Designing a nanobody against a DUF1801 domain-containing protein

The target is a DUF1801 domain-containing protein from the Terrabacteria group, and the sequence used may be just one domain of it. The site is a mostly helical surface, rich in alanine, with several charged residues and a neighbouring loop.

Target sequence: MAGGKPAVTPEHILTGHTPEIVDLANQLRGLVRAAAAELAETAYPVWHAIGYRHPAAGYVCGIFPYADHLKVYFEHGRFLPDPAGVLEGDGQQTRYVRIQDEDELAAKAPALADLVTAGIGFKN

Starting nanobody (VHH): QVQLVESGGGLVQAGGSLRLSCAASGSISSFLGAGWYRQAPGKQRELVATIDNKGSTIYADSVKGRFTISRDNAKNTVYLQMNSLKPEDTAVYYCRHILLLGTDLSLYWGQGTQVTVSS

This is the structural model for those sequences.
Amino acid sequence: MAGGKPAVTPEHILTGHTPEIVDLANQLRGLVRAAAAELAETAYPVWHAIGYRHPAAGYVCGIFPYADHLKVYFEHGRFLPDPAGVLEGDGQQTRYVRIQDEDELAAKAPALADLVTAGIGFKN
Amino acid sequence: QVQLVESGGGLVQAGGSLRLSCAASGSISSFLGAGWYRQAPGKQRELVATIDNKGSTIYADSVKGRFTISRDNAKNTVYLQMNSLKPEDTAVYYCRHILLLGTDLSLYWGQGTQVTVSS
Repeated sequence: MAGGKPAVTPEHILTGHTPEIVDLANQLRGLVRAAAAELAETAYPVWHAIGYRHPAAGYVCGIFPYADHLKVYFEHGRFLPDPAGVLEGDGQQTRYVRIQDEDELAAKAPALADLVTAGIGFKN
Repeated sequence: QVQLVESGGGLVQAGGSLRLSCAASGSISSFLGAGWYRQAPGKQRELVATIDNKGSTIYADSVKGRFTISRDNAKNTVYLQMNSLKPEDTAVYYCRHILLLGTDLSLYWGQGTQVTVSS
């Protein structure tokens, strides 16, 4: 049997969340990977998040589950085009998209896919 | 599996009209959204128009009032009516569908169709 401690997984991040939040998180994971297959998915237990890193561009975005919603944070969100007006927040450079249910995911999915692509193309 | 079939591109004189179509076929549980994007030589791909599952639309400023996106729910087909075409509308136009296939959320891109607007 392989030695060592188990790696933290996206499923571990989602432990304790409602089935509804788990389902939304997994749909968002699918959306991010469909938008950019080259992104590496990593669980970040300190942030309680599932993060996405591009081999050339670095950290791009992350899925943060909460009790009754999720936020998708974009590392350089302040500088990304947002014609749909879905980005929120007032951080120095990060912005997020709030997702509470399947209707909101459906409405924002096109914008989220565009933000992932723009985030990969952003040069610091 | 989903297949996108694009049609309607071609060569047109300035001031003319074209109608692009993009039909999604295959086993589709739910439509989430679709859009048209374009890429001119030497430029990045840009948003032209989107439509969501409730019919709400968004347009790039450069095409407002000239282009109309619409959807036929029964046929899983999205259209782009392009009126008052200008040479700067010359580009490869791509459709994108965002769909649920069972429980899987997936994005599908068309192969692109050339639109050329001569002056």

Residues are numbered sequentially along each chain, not by an antibody scheme. All structures and outcomes here are computed predictions, plausible but untested by experiment. Each variant is made from and compared with the current lead, initially the starting nanobody.

Binder Ile58, in CDR2, rests against target Ala84. Would the nanobody bind better or worse after Ile58→Thr?

Result: Worse, the model predicts, so Ile58 stays. No reliable pose emerges, but a smaller, more polar side chain may suit this nonpolar contact less well.

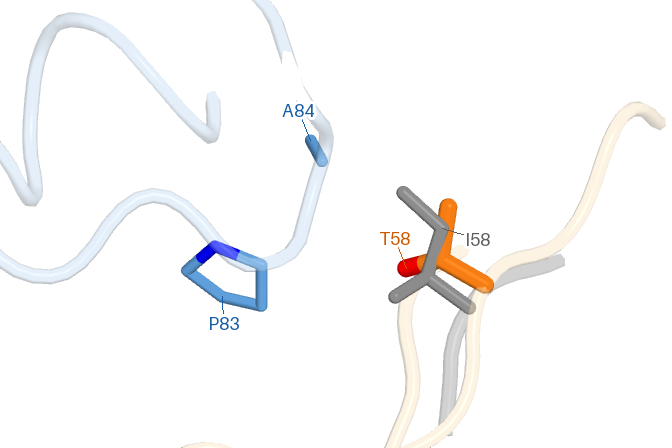
Ile58→Thr near target Pro83 and Ala84, with the old side chain gray, the new one orange and target residues blue. Only one of the repeated predictions is pictured each time, with dashes for its possible hydrogen bonds; the description keeps to bonds found in a majority of the models.

Binder Leu32, in CDR1, touches target Ala106. Does Leu32→Phe weaken or strengthen binding?

Result: It strengthens predicted binding, and Phe32 is carried forward. The ring meets target Glu102, Leu105 and Ala106, while the binder's own Leu105 gains contact with target Gln27. Phenylalanine may fit this patch better than leucine, though the added contacts need not be the cause.

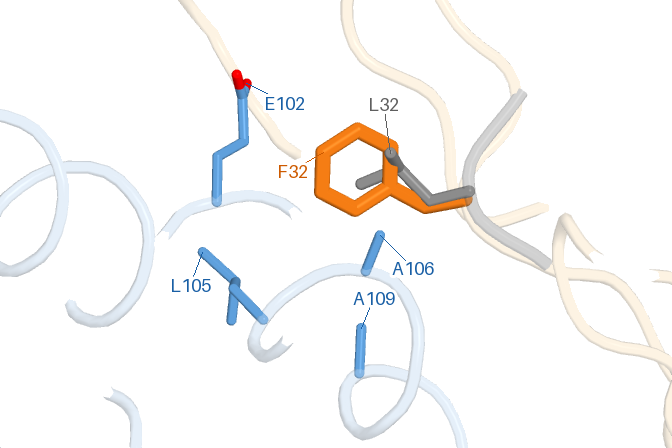
Leu32→Phe beside target Glu102, Leu105, Ala106 and Ala109.

Binder Phe32 now lies across target Glu102, Leu105 and Ala106. Does Phe32→Ile hurt binding?

Result: No, it is predicted to be essentially neutral, and Phe32 stays. Isoleucine reaches only target Ala106, and binder Leu105 and Leu107 lose target Gln27 and Ala113, respectively. A suitably shaped hydrophobic group apparently serves here without being aromatic.

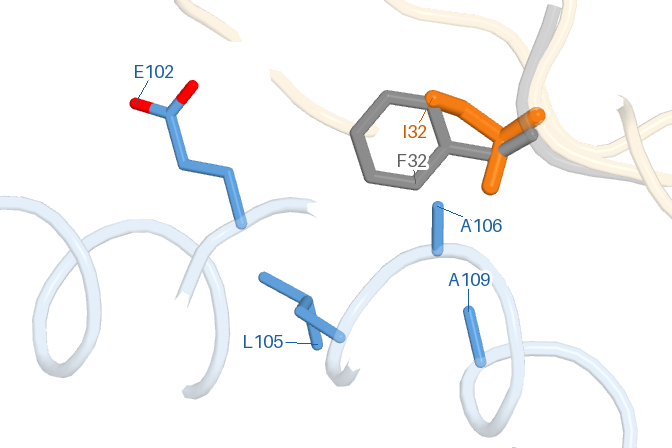
Phe32→Ile beside target Glu102, Leu105, Ala106 and Ala109.

Binder Leu105, in CDR3, contacts the target's Gln27 and Leu105. Would binding be better or worse after Leu105→His in the nanobody?

Result: Far worse, by prediction, and the leucine is kept. The variant cannot be placed with confidence. A flat, polar imidazole is probably a poor substitute for leucine against this partly hydrophobic surface.

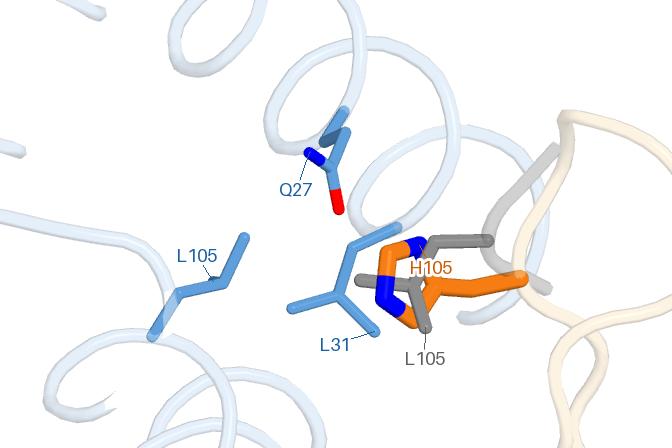
Binder Leu105→His near target Gln27, Leu31 and Leu105.

Binder Asn53, in CDR2, sits against target Ala106. Does Asn53→Val weaken or strengthen binding?

Result: It strengthens binding in the model, and Val53 joins the current lead. Valine touches the same alanine, so the contacts do not explain the gain. A compact nonpolar side chain may better match alanine's methyl group.

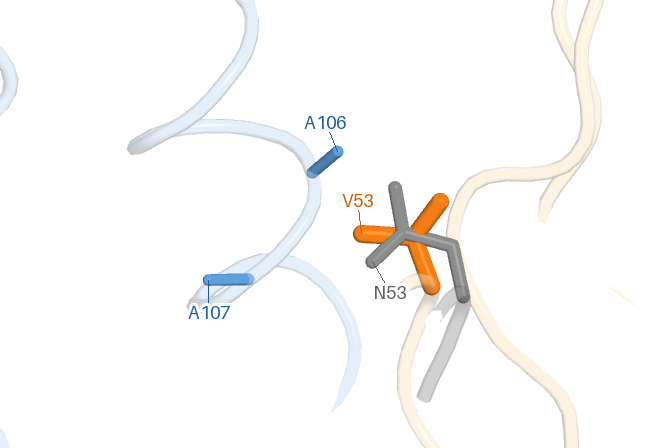
Asn53→Val near target Ala106 and Ala107.

Binder Ile58 now touches target Pro83 and Ala84. Would Ile58→Leu cost any binding?

Result: Yes, predicted binding suffers, and Ile58 remains. Leucine keeps both partners, leaving no obvious explanation. Since threonine also falls short, the position may need isoleucine's shape as well as its hydrophobicity.

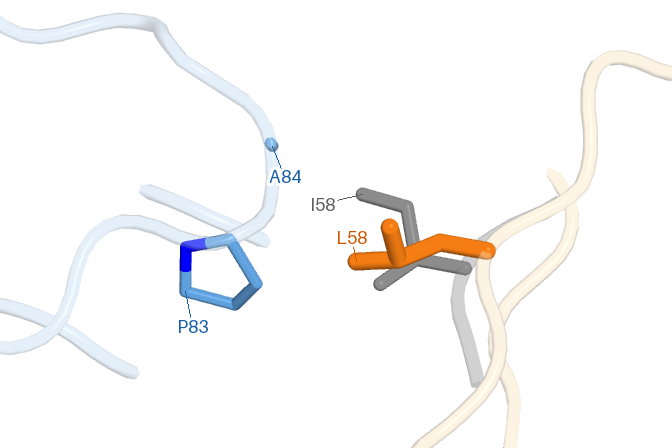
Ile58→Leu beside target Pro83 and Ala84.

In the current lead, Phe32 covers target Glu102, Leu105, Ala106 and Ala109. Would the nanobody bind better or worse after Phe32→Lys?

Result: Much worse, as computed, so Phe32 stays. There is no dependable pose to inspect. Lysine could in principle pair with target Glu102, but placing a charge on an otherwise nonpolar patch probably costs more.

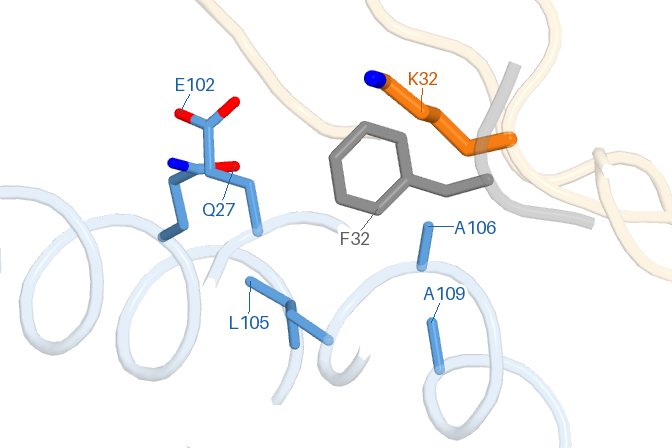
Phe32→Lys among target Gln27, Glu102, Leu105, Ala106 and Ala109.

Binder Leu107, in CDR3, nestles among target Leu31, Ala34, Ala35 and Ala113. Does Leu107→Lys weaken or strengthen binding?

Result: It greatly weakens predicted binding, and Leu107 is retained. The variant's placement is uncertain. These hydrocarbon side chains likely offer nothing to repay stripping water from a charged amine.

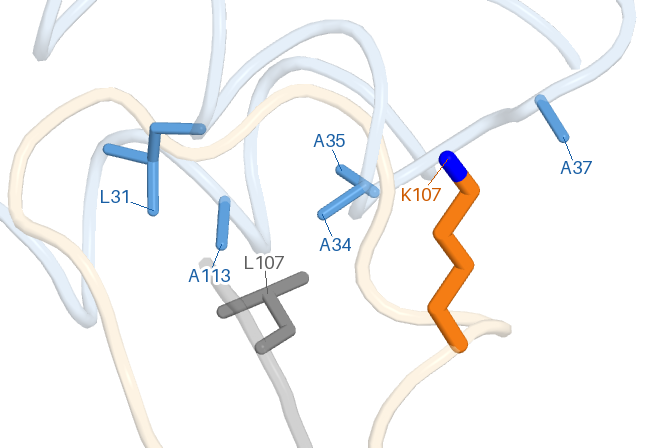
Leu107→Lys, with the variant laid onto the earlier design's pose, near target Leu31, Ala34, Ala35 and Ala113.

Binder Val53 leans on target Ala106. Does Val53→Ile hurt binding?

Result: Yes, binding is expected to suffer, so Val53 stays. Isoleucine still meets target Ala106, and the contacts reveal no cause. Its extra carbon may be more than this spot comfortably holds.

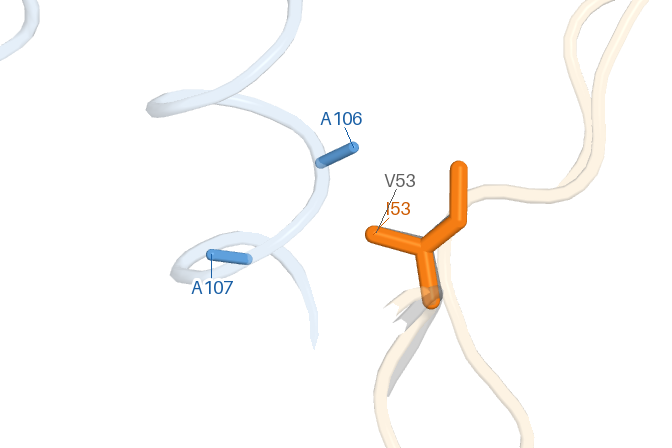
Val53→Ile near target Ala106 and Ala107.

Binder Phe32 still spans target Glu102, Leu105, Ala106 and Ala109. Would binding be better or worse after Phe32→Ser?

Result: Far worse in the model, and the current lead stands. No trustworthy pose is found. Small, polar serine probably leaves the patch uncovered, consistent with a need for hydrophobic bulk here.

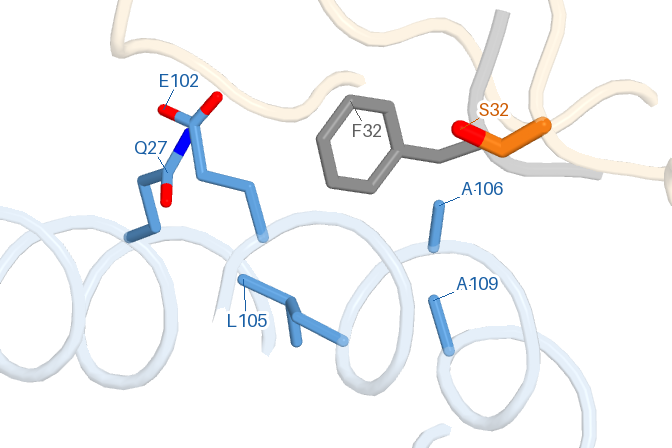
Phe32→Ser among target Gln27, Glu102, Leu105, Ala106 and Ala109.

Binder Asp52, in CDR2, only grazes target Ala107. Does Asp52→Thr weaken or strengthen binding?

Result: It greatly strengthens predicted binding, and Thr52 is carried forward. Threonine hydrogen-bonds to target Asp103 and fits against that residue, Ala106 and Ala107. The pose shifts: binder Tyr37 now touches target Pro110 and hydrogen-bonds to its backbone, and binder Leu47 reaches target Ala111. Meanwhile, binder Phe32, Val53 and Ile58 lose target Ala109, Ala106 and Pro83, respectively.

The replacement likely removes repulsion from target Asp103 while supplying a hydroxyl to bond with it and a methyl to suit the alanines.

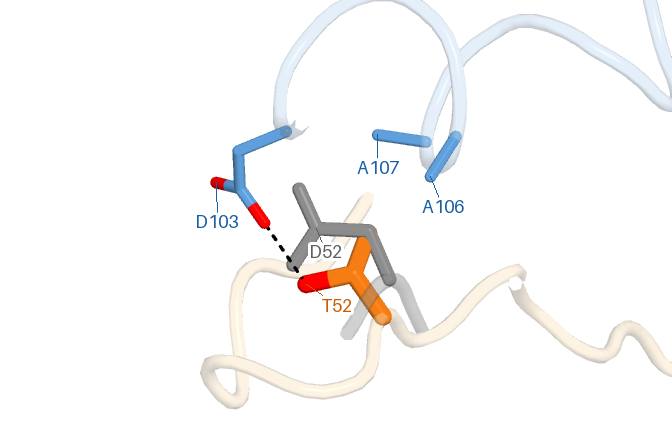
Asp52→Thr, with the old binder laid onto the new pose, near target Asp103, Ala106 and Ala107.

Binder Thr52 bonds to target Asp103 and touches Ala106 and Ala107. Would Thr52→Asn cost any binding?

Result: Yes, predicted binding drops sharply, so Thr52 stays. Asparagine contacts target Ala107 and hydrogen-bonds to its backbone, but neither it nor binder Ser56 bonds to target Asp103 as the current lead does. Binder Ile58 trades target Lys108 for Ala84, and binder Leu107 gains target Ala35. The amide seems to have the wrong geometry to stand in for the hydroxyl.

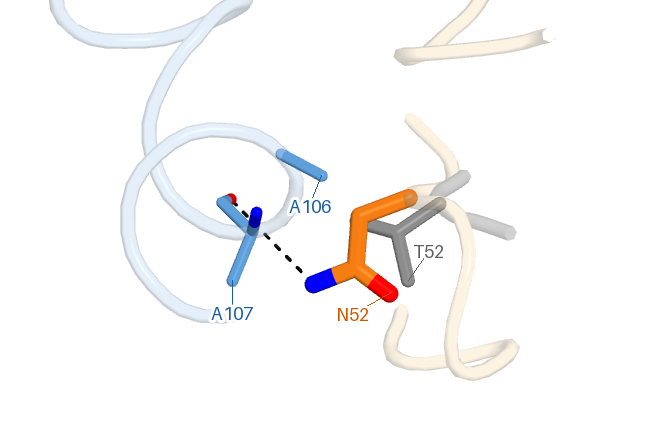
Thr52→Asn, with the old binder laid onto the new pose, near target Ala106 and Ala107.

Binder Ser56, in CDR2, hydrogen-bonds to target Asp103. Would the nanobody bind better or worse after Ser56→Thr?

Result: Neither, as predicted binding is similar, and Ser56 stays. Threonine makes the same bond, and its added methyl appears to matter little.

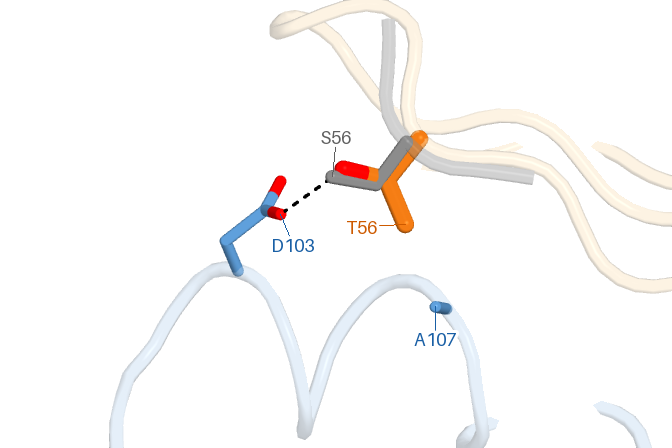
Ser56→Thr beside target Asp103 and Ala107.

Binder Leu100, in CDR3, rests on target Gln27. Does Leu100→Gln weaken or strengthen binding?

Result: Neither; modelled binding holds steady, and Leu100 is kept. Glutamine just brushes target Gln27 and Glu102, while binder Phe32 gains contact with that same Gln27. With a polar partner, this leucine probably contributes little hydrophobic benefit.

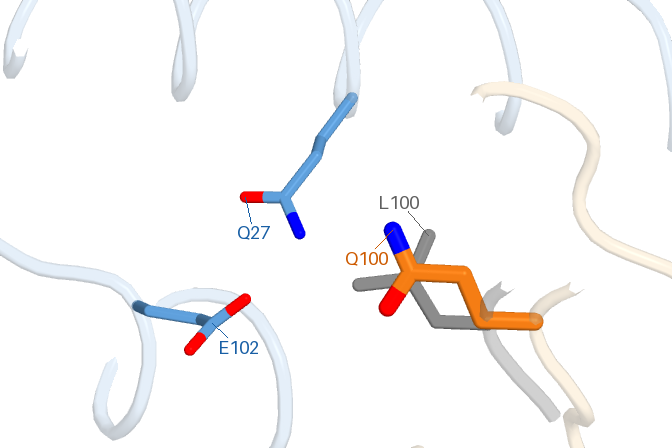
Leu100→Gln near target Gln27 and Glu102.

Binder Thr52 sits against target Ala106 and Ala107 while bonding to Asp103. Does Thr52→Val hurt binding?

Result: Yes, predicted binding suffers badly, and Thr52 remains. Valine touches target Ala107 and Pro110 but cannot bond to Asp103 through its side chain. Binder Tyr37 loses its contact and bond with target Pro110, and binder Leu47 leaves target Ala111.

The gains do not compensate: binder Lys54 forms a salt bridge with target Asp103, binder Ile58 meets target Ala84, and binder Arg96 bonds to the backbone of target Pro110. Valine has nearly threonine's shape, so the missing hydroxyl is the likely cause.

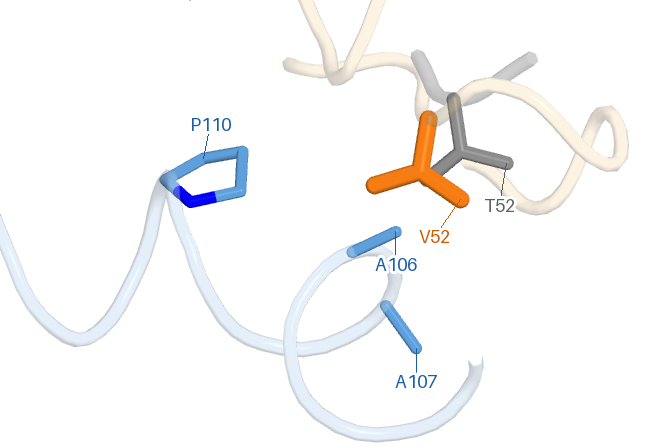
Thr52→Val, with the old binder laid onto the new pose, near target Ala106, Ala107 and Pro110.

The best design overall is Leu32→Phe + Asp52→Thr + Asn53→Val. It is predicted to bind far better than the starting nanobody, and its interface is modelled with confidence.

Final sequence: QVQLVESGGGLVQAGGSLRLSCAASGSISSFFGAGWYRQAPGKQRELVATITVKGSTIYADSVKGRFTISRDNAKNTVYLQMNSLKPEDTAVYYCRHILLLGTDLSLYWGQGTQVTVSS

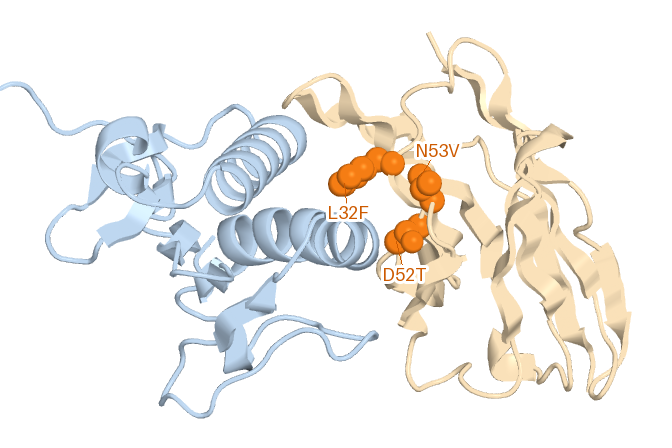
The whole final complex, with the target pale blue, the binder pale orange and the side chains that differ from the start as orange spheres.

Against this target, the predictions favor hydrophobic side chains on the alanine-rich helices and well-placed hydroxyls beside target Asp103. In the binder, that means threonine at 52, serine or threonine at 56, phenylalanine or isoleucine at 32, and leucine at 105 and 107, both of which end up against target Leu31. Valine at 53 and isoleucine at 58 are also favored, though their alternatives were tried only before the pose shifted. Position 100 accepts leucine or glutamine.

Other modelled contacts remain untested by replacement. Binder Tyr37 and Arg96 engage target Asp114, binder Asp104 pairs with target Arg33, and binder Thr50 and Asp61 bond to the target backbone at Ala107 and Pro83, respectively.

The predictions argue most strongly against lysine or serine at binder position 32, histidine at 105, lysine at 107, and aspartate, asparagine or valine at 52. Even the conservative choices of isoleucine at 53 and leucine at 58 are disfavored, so shape appears to matter alongside hydrophobicity.